# Shaping a minibinder for a Corallincola phosphatase domain

A tyrosine on a target helix, next to a leucine and a few acidic residues, marks the site explored here. The target is a tyrosine specific protein phosphatases domain-containing protein from Corallincola, possibly just one domain of it, and the binder is a 63-residue helical miniprotein. All structures and effects on binding are computed estimates, not measurements.

Target sequence: MTMPGKRLDKLPVYELNIPGCEGKIGLHPCPGKREGDQDFSEMMEQDLNDLLYWGAECCVTLMESEELVKHKVEDLGDKVSHFDMQWFHMPIPDEDLPNADFEARWPQVSKRLNNLLDSGCNVTLHCKGGTGRTGFIAARLLIERGMDKTEAEKLVKSLRPGALTMPCRREFLGLD

Starting binder: MTQRERIIQKLRNIVQRALDRKEFTSTLFGMLRYMAGYPDPAIAAEAKRLLAVAQRGEREAQQ

Predicted structure:
Amino acid sequence: MTMPGKRLDKLPVYELNIPGCEGKIGLHPCPGKREGDQDFSEMMEQDLNDLLYWGAECCVTLMESEELVKHKVEDLGDKVSHFDMQWFHMPIPDEDLPNADFEARWPQVSKRLNNLLDSGCNVTLHCKGGTGRTGFIAARLLIERGMDKTEAEKLVKSLRPGALTMPCRREFLGLD
Amino acid sequence: MTQRERIIQKLRNIVQRALDRKEFTSTLFGMLRYMAGYPDPAIAAEAKRLLAVAQRGEREAQQ
Repeated sequence: MTMPGKRLDKLPVYELNIPGCEGKIGLHPCPGKREGDQDFSEMMEQDLNDLLYWGAECCVTLMESEELVKHKVEDLGDKVSHFDMQWFHMPIPDEDLPNADFEARWPQVSKRLNNLLDSGCNVTLHCKGGTGRTGFIAARLLIERGMDKTEAEKLVKSLRPGALTMPCRREFLGLD
Repeated sequence: MTQRERIIQKLRNIVQRALDRKEFTSTLFGMLRYMAGYPDPAIAAEAKRLLAVAQRGEREAQQ
């Protein structure tokens, strides 16, 4: 029985298992938010505990700063640090490709993520819903690690069926 | 290192930082109480111990 007006379930963390790699990528919605969720900032701390228990070493936030403010989660990065996780803020416009600043930072951020994964450590990616921008970057990581593009798409969509639908992101990844 | 061991070490690091900085936030105590109720008994036991450590540290910092 589902209780209205209050979130009772754990943060959904969709585990992406990379063949030959002990570290996992977790895809999830914004801590403290769900589809149709209300402004319960106290739920952010519970969600971050769920990430801590899941074993997250690093959390990558793909939401723009304006989105964080709009959704009343602007202290997310500070809170992530309180949970002894490394925080990377890598904003992507909700309806667009990464910008030049993202692309300038991505080589160093992705190198750090891959070092963690290769060491058997878990990393997470999220946007608002954990599907569009999150699925896009998850697929990008898989492809850059050498996975076949068709298999990367299949793997990401098996976890988030709504992922990888935006034509410009599909073209960016070479999926079409 | 096992995932259990990683989680326990993170809890210890978090509490040690709070002690070192004399910063005892509601977030810290909420996190420790939440973990003290988790099903893994080793994690729960250590979280309970660390909660007591943090509570003592807070009292001492306020003297």

Each design makes replacements in the incumbent, the best binder so far, and is compared with it.

## 1. Q3->W and D40->M

Problem: What do Q3->W in helix 1 and D40->M in a loop do together?

Solution: They are predicted to weaken binding. Binder Q3 hydrogen-bonds to the backbone of target Y53 and W54, while binder D40 only grazes target Y53. The variant has no reliable placement, so neither replacement can be singled out.

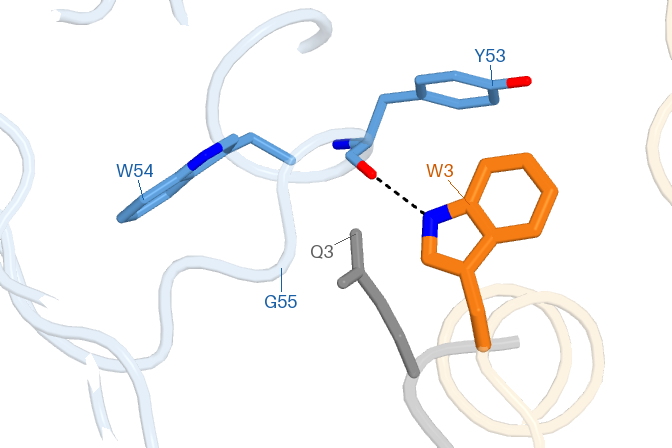
Q3->W near target Y53, W54 and G55, with the old side chain gray, the new one orange and target residues blue. In every panel, a dashed line is a polar contact in that particular model; the discussion ignores those that don't recur across predictions.

## 2. R6->Y and K10->L

Problem: How does helix 1 take R6->Y and K10->L?

Solution: The design scores below the incumbent and cannot be placed confidently. Binder R6 hardly meets the target, but binder K10 forms salt bridges with target E57 and D84. Leucine cannot pair with acids, a plausible but unisolated cause.

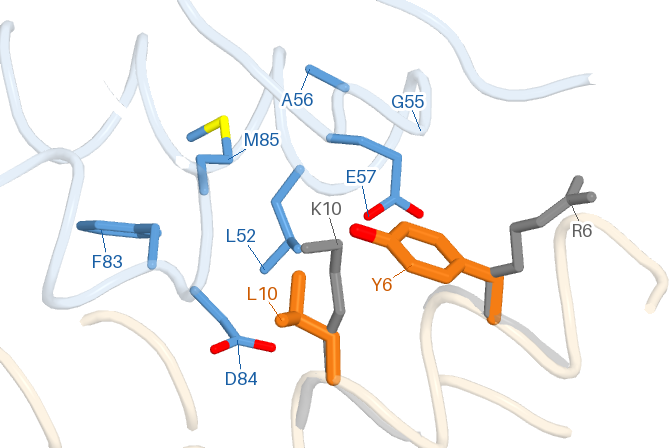
K10->L and R6->Y laid onto the earlier pose, near target L52, E57 and D84.

## 3. M31->Y and I43->H

Problem: What follows from M31->Y in helix 2 and I43->H in helix 3?

Solution: The pair is predicted to impair binding. Binder M31 rests against target N49, L52 and F83, and binder I43 against target Y53. Rigid, more polar rings may fit poorly here, but no trustworthy pose emerges to show it.

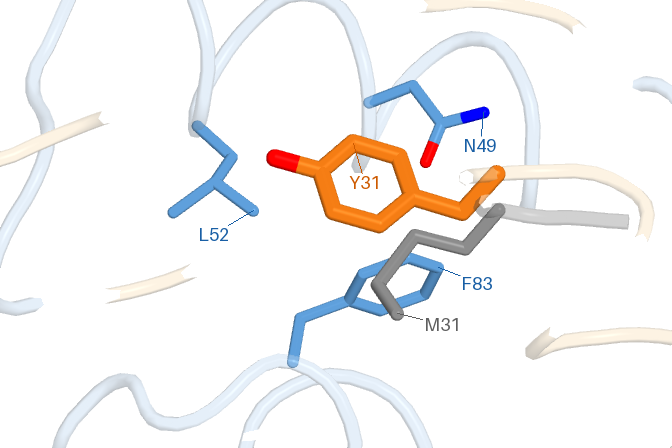
M31->Y beside target N49, L52 and F83.

## 4. N13->R

Problem: Does N13->R in helix 1 help or hurt?

Solution: It is predicted to strengthen binding and is carried forward. Asparagine scarcely reaches target D84, whereas the longer, positive arginine forms a salt bridge with it. That seems to outweigh binder K10 losing its own bridge to the same acid.

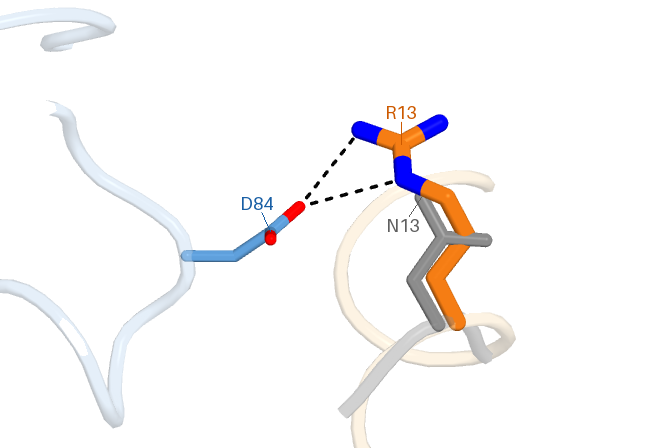
N13->R beside target D84.

## 5. G30->D and Y38->H

Problem: How do G30->D in helix 2 and Y38->H in the following loop fare?

Solution: The design scores far above the incumbent, and both replacements stay. Binder position 30 only brushes target N49, before and after. Binder H38 keeps tyrosine's packing against target Y53 but trades a hydrogen bond to target D50 for one to the Y53 backbone.

Elsewhere, binder K10 regains its bridge to target D84 and packs against target E57, and binder R6 meets target C121. Binder I7 leaves target Y53, binder R17 loses its bridge to target D84, and binder T27 its bond to target K79. Neither replacement can claim the gain alone.

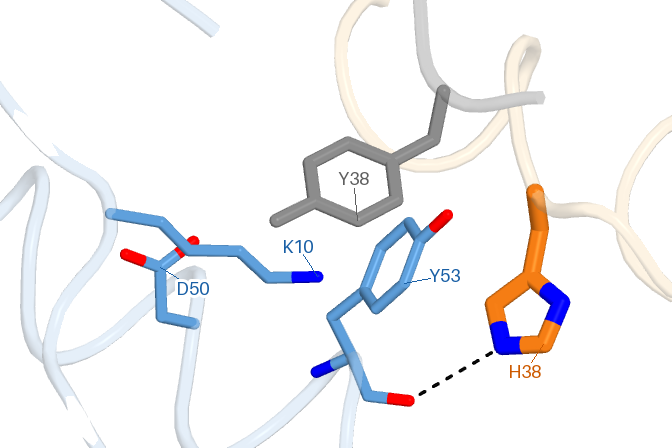
Y38->H with target K10, D50 and Y53.

## 6. I14->L

Problem: What does the isomer swap I14->L do in helix 1?

Solution: It is predicted to weaken binding. Isoleucine lies against target F83 and D84, leucine against F83 only. Binder K10 and R13 also lose contacts with the target's acids, suggesting that shape here supports the charged neighbors.

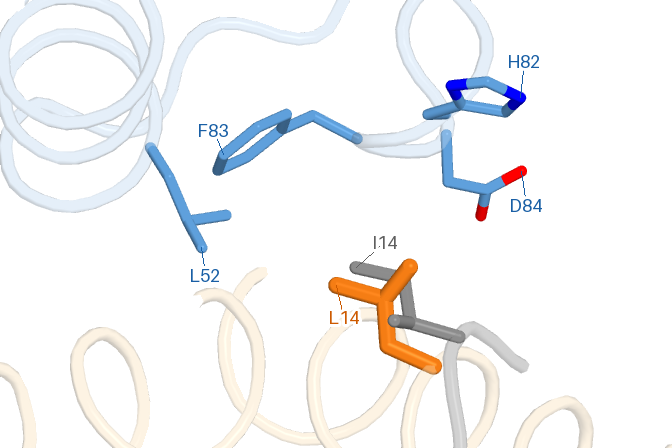
I14->L among target L52, H82, F83 and D84.

## 7. T27->S

Problem: What is the effect of T27->S in helix 2?

Solution: Binding is predicted to improve, and serine stays. It keeps the hydrogen bond to target E45 while shedding threonine's packing on target E45 and F83. The hydroxyl may be what matters, though the contacts do not explain the gain.

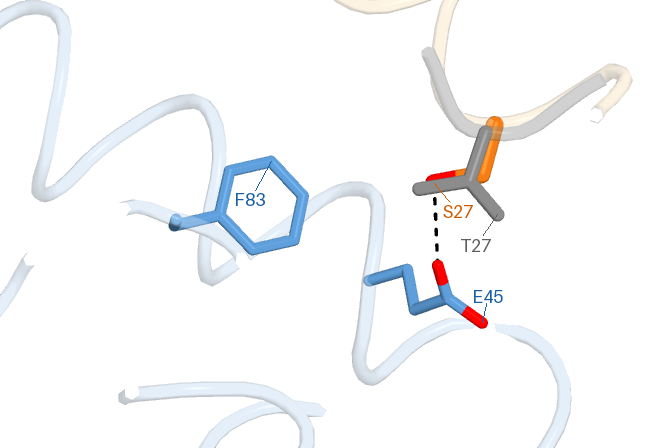
T27->S near target E45 and F83.

## 8. I14->H

Problem: How does I14->H in helix 1 compare?

Solution: It scores below the incumbent. Histidine keeps contact with target F83 and bonds to the target H82 backbone, but leaves target D84. Binder R17 gains a bridge to that acid as binder K10 loses one, along with its packing on target E57. The new polar contacts apparently do not compensate.

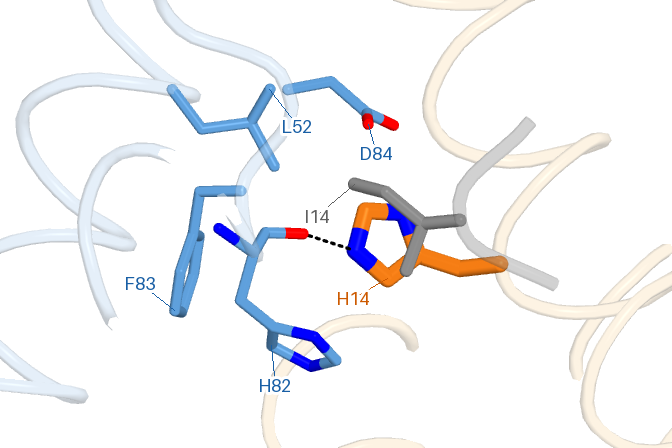
I14->H among target L52, H82, F83 and D84.

## 9. I7->L

Problem: What happens with I7->L in helix 1?

Solution: The replacement is predicted to impair binding. Packing moves from target G55 to L52, and binder Q3 shifts its hydrogen bond from the target G55 backbone to that of G120. Leucine may nudge the start of the helix unfavorably.

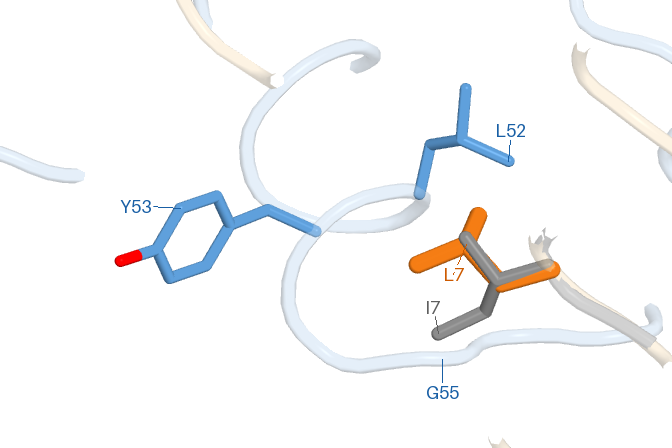
I7->L near target L52, Y53 and G55.

## 10. R13->P and R33->K

Problem: Where do R13->P in helix 1 and R33->K in helix 2 lead?

Solution: They are predicted to weaken binding greatly. Binder position 33 has no lasting target contact either way. Proline gives up arginine's salt bridge to target D84 and may distort the helix, making it the likelier cause. Binder K10 also loses its bridge to that acid, and binder M31 and M35 lose packing on target F83 and L52, respectively.

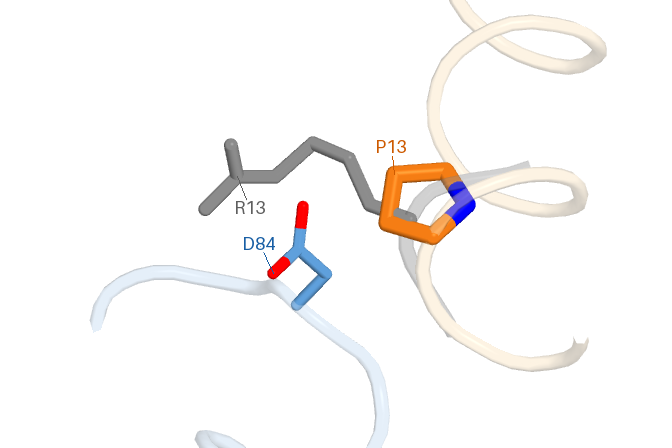
R13->P beside target D84.

## 11. I7->T and P39->K

Problem: What comes of I7->T in helix 1 with P39->K in the loop?

Solution: This design scores above the incumbent and replaces it. Threonine only skims target G55, where isoleucine packs against it. Binder K39 exchanges proline's packing on target Y53 for a hydrogen bond from its own backbone, possibly using the amide hydrogen that proline lacks. The two effects cannot be separated.

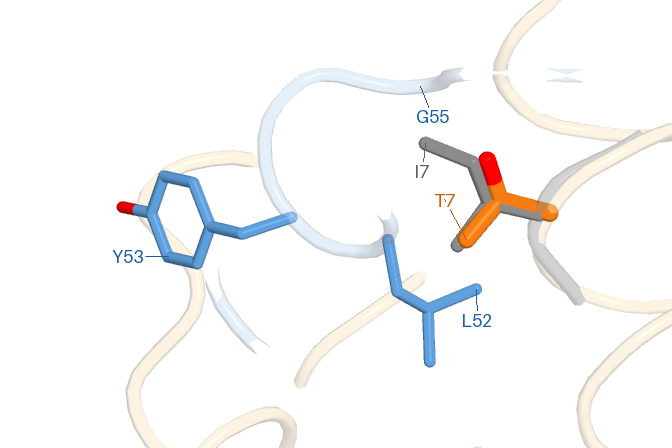
I7->T near target L52, Y53 and G55.

## 12. I14->V

Problem: How does the smaller branched side chain of I14->V do in helix 1?

Solution: It is predicted to impair binding severely. Valine touches target F83 but not D84, and binder K10 stops packing against target E57. Leucine and histidine show the same losses, suggesting that isoleucine's particular shape spans this spot best.

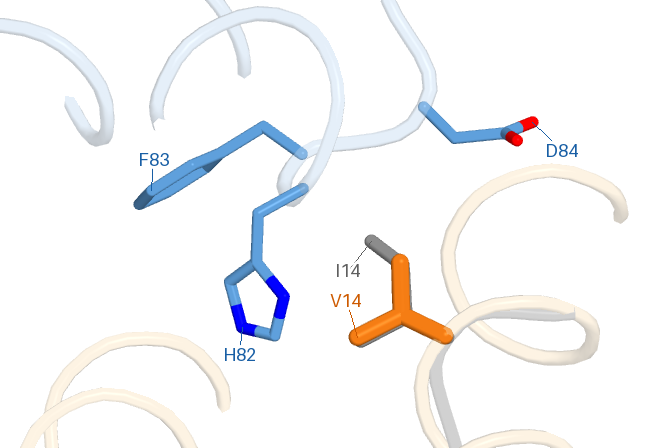
I14->V beside target H82, F83 and D84.

## 13. R17->M and S27->R

Problem: What do R17->M in helix 1 and S27->R in helix 2 bring?

Solution: The design scores far below the incumbent. Binder R17 packs against and hydrogen-bonds to target H82, and binder S27 bonds to target E45. Neither new residue holds a steady contact, and the binder shifts position. A positive charge is evidently no guarantee of pairing with an acid.

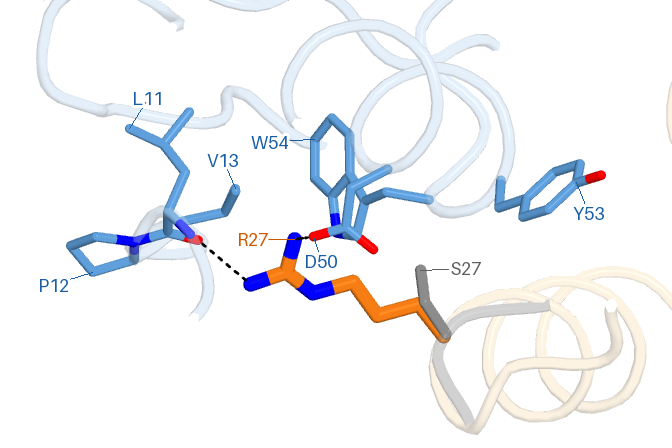
S27->R with the old binder laid onto the new pose, near target P12, D50, Y53 and W54.

## 14. Y34->P and M35->L

Problem: How does helix 2 respond to Y34->P and M35->L?

Solution: Binding is predicted to weaken sharply, with no dependable pose. Binder Y34 lies against target N49, D50 and Y53 and hydrogen-bonds to D50, while binder M35 covers target L52 and Y53. Proline removes the ring and hydroxyl and probably disrupts the helix, though leucine's share is unknown.

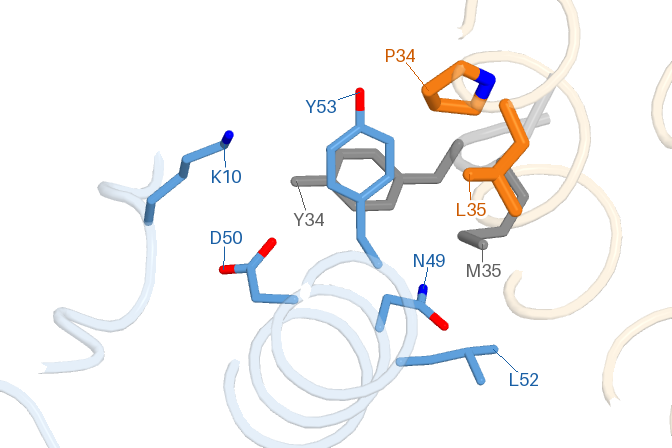
Y34->P and M35->L near target N49, D50, L52 and Y53.

## 15. K39->L

Problem: What does K39->L change in the loop?

Solution: It scores below the incumbent. The binder backbone still bonds to target Y53, so that bond does not explain the difference. Farther away, binder K10 and R13 lose packing on target E57 and D84, respectively, for no obvious reason.

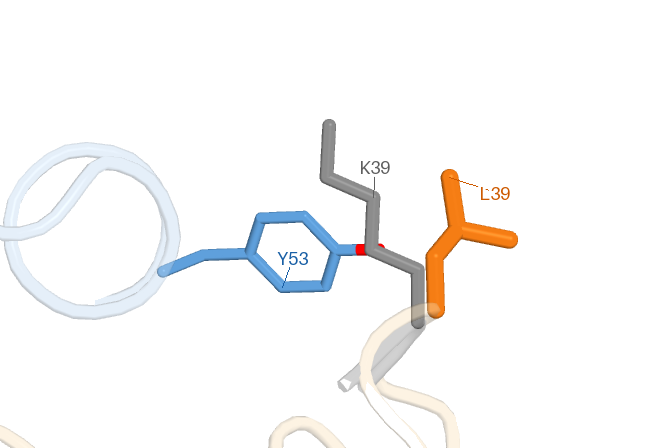
K39->L beside target Y53.

## 16. H38->N

Problem: How does H38->N fare in the loop?

Solution: It is predicted to impair binding greatly, and the binder's placement becomes uncertain. Histidine both packs against target Y53 and bonds to its backbone. Asparagine can hydrogen-bond but lacks the ring that histidine and tyrosine share, which may be what this position needs.

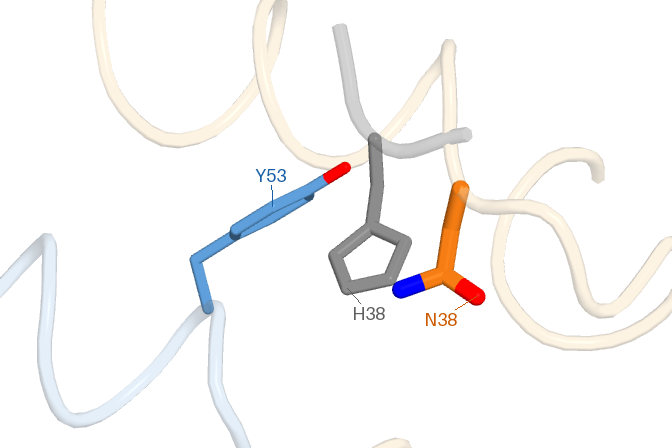
H38->N beside target Y53.

## 17. K10->F and R13->K

Problem: What results from K10->F and R13->K in helix 1?

Solution: The design scores far below the incumbent and yields no credible pose. Binder K10 bridges to target E57 and bonds to the target D84 backbone, while binder R13 bridges to the D84 side chain. Phenylalanine removes a charge and lysine shortens the reach, so either could contribute.

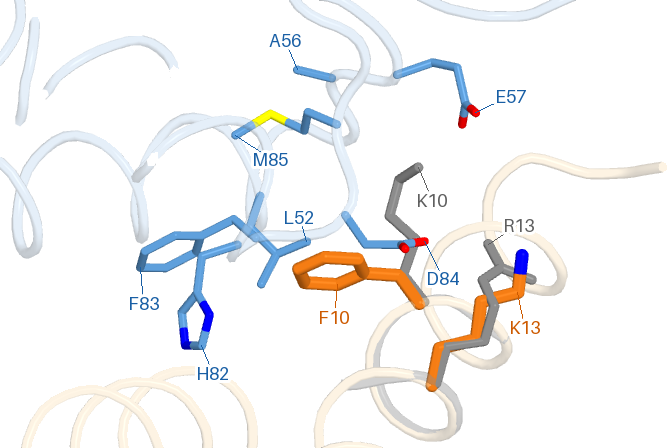
K10->F and R13->K laid onto the earlier pose, near target L52, E57, F83 and D84.

## What the target wants

The best binder is design 11, carrying I7->T, N13->R, T27->S, G30->D, Y38->H and P39->K. It scores far above the start, with a confidently predicted interface.

Final binder: MTQRERTIQKLRRIVQRALDRKEFTSSLFDMLRYMAGHKDPAIAAEAKRLLAVAQRGEREAQQ

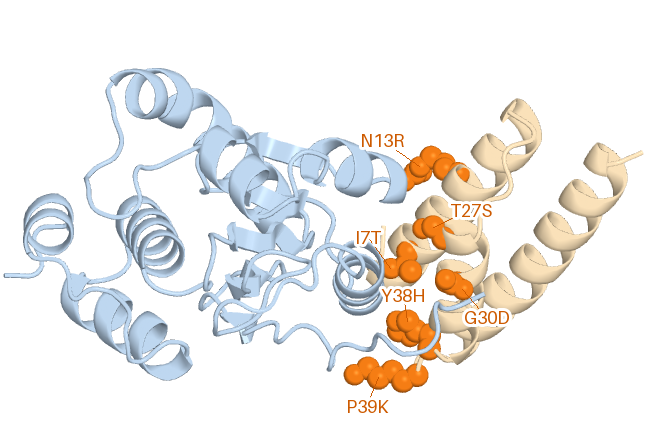
The final complex, with the target pale blue, the binder pale orange and side chains that differ from the start as orange spheres.

The predictions favor long, positive side chains at binder positions 10 and 13, facing target E57 and D84, with isoleucine at 14 spanning target F83 and D84. Around target L52, Y53 and F83, they favor keeping binder M31, Y34 and M35, followed by histidine at 38 and lysine at 39. At the edges, binder Q3 and R6 bond to the target backbone, binder R17 holds target H82, and a small hydroxyl side chain at 27 meets target E45.

The predictions disfavor leucine at binder positions 7 and 39, asparagine at 38, and leucine, histidine or valine at 14. Helical prolines and hydrophobic residues at binder position 10 also look best avoided, although they appear only in paired replacements.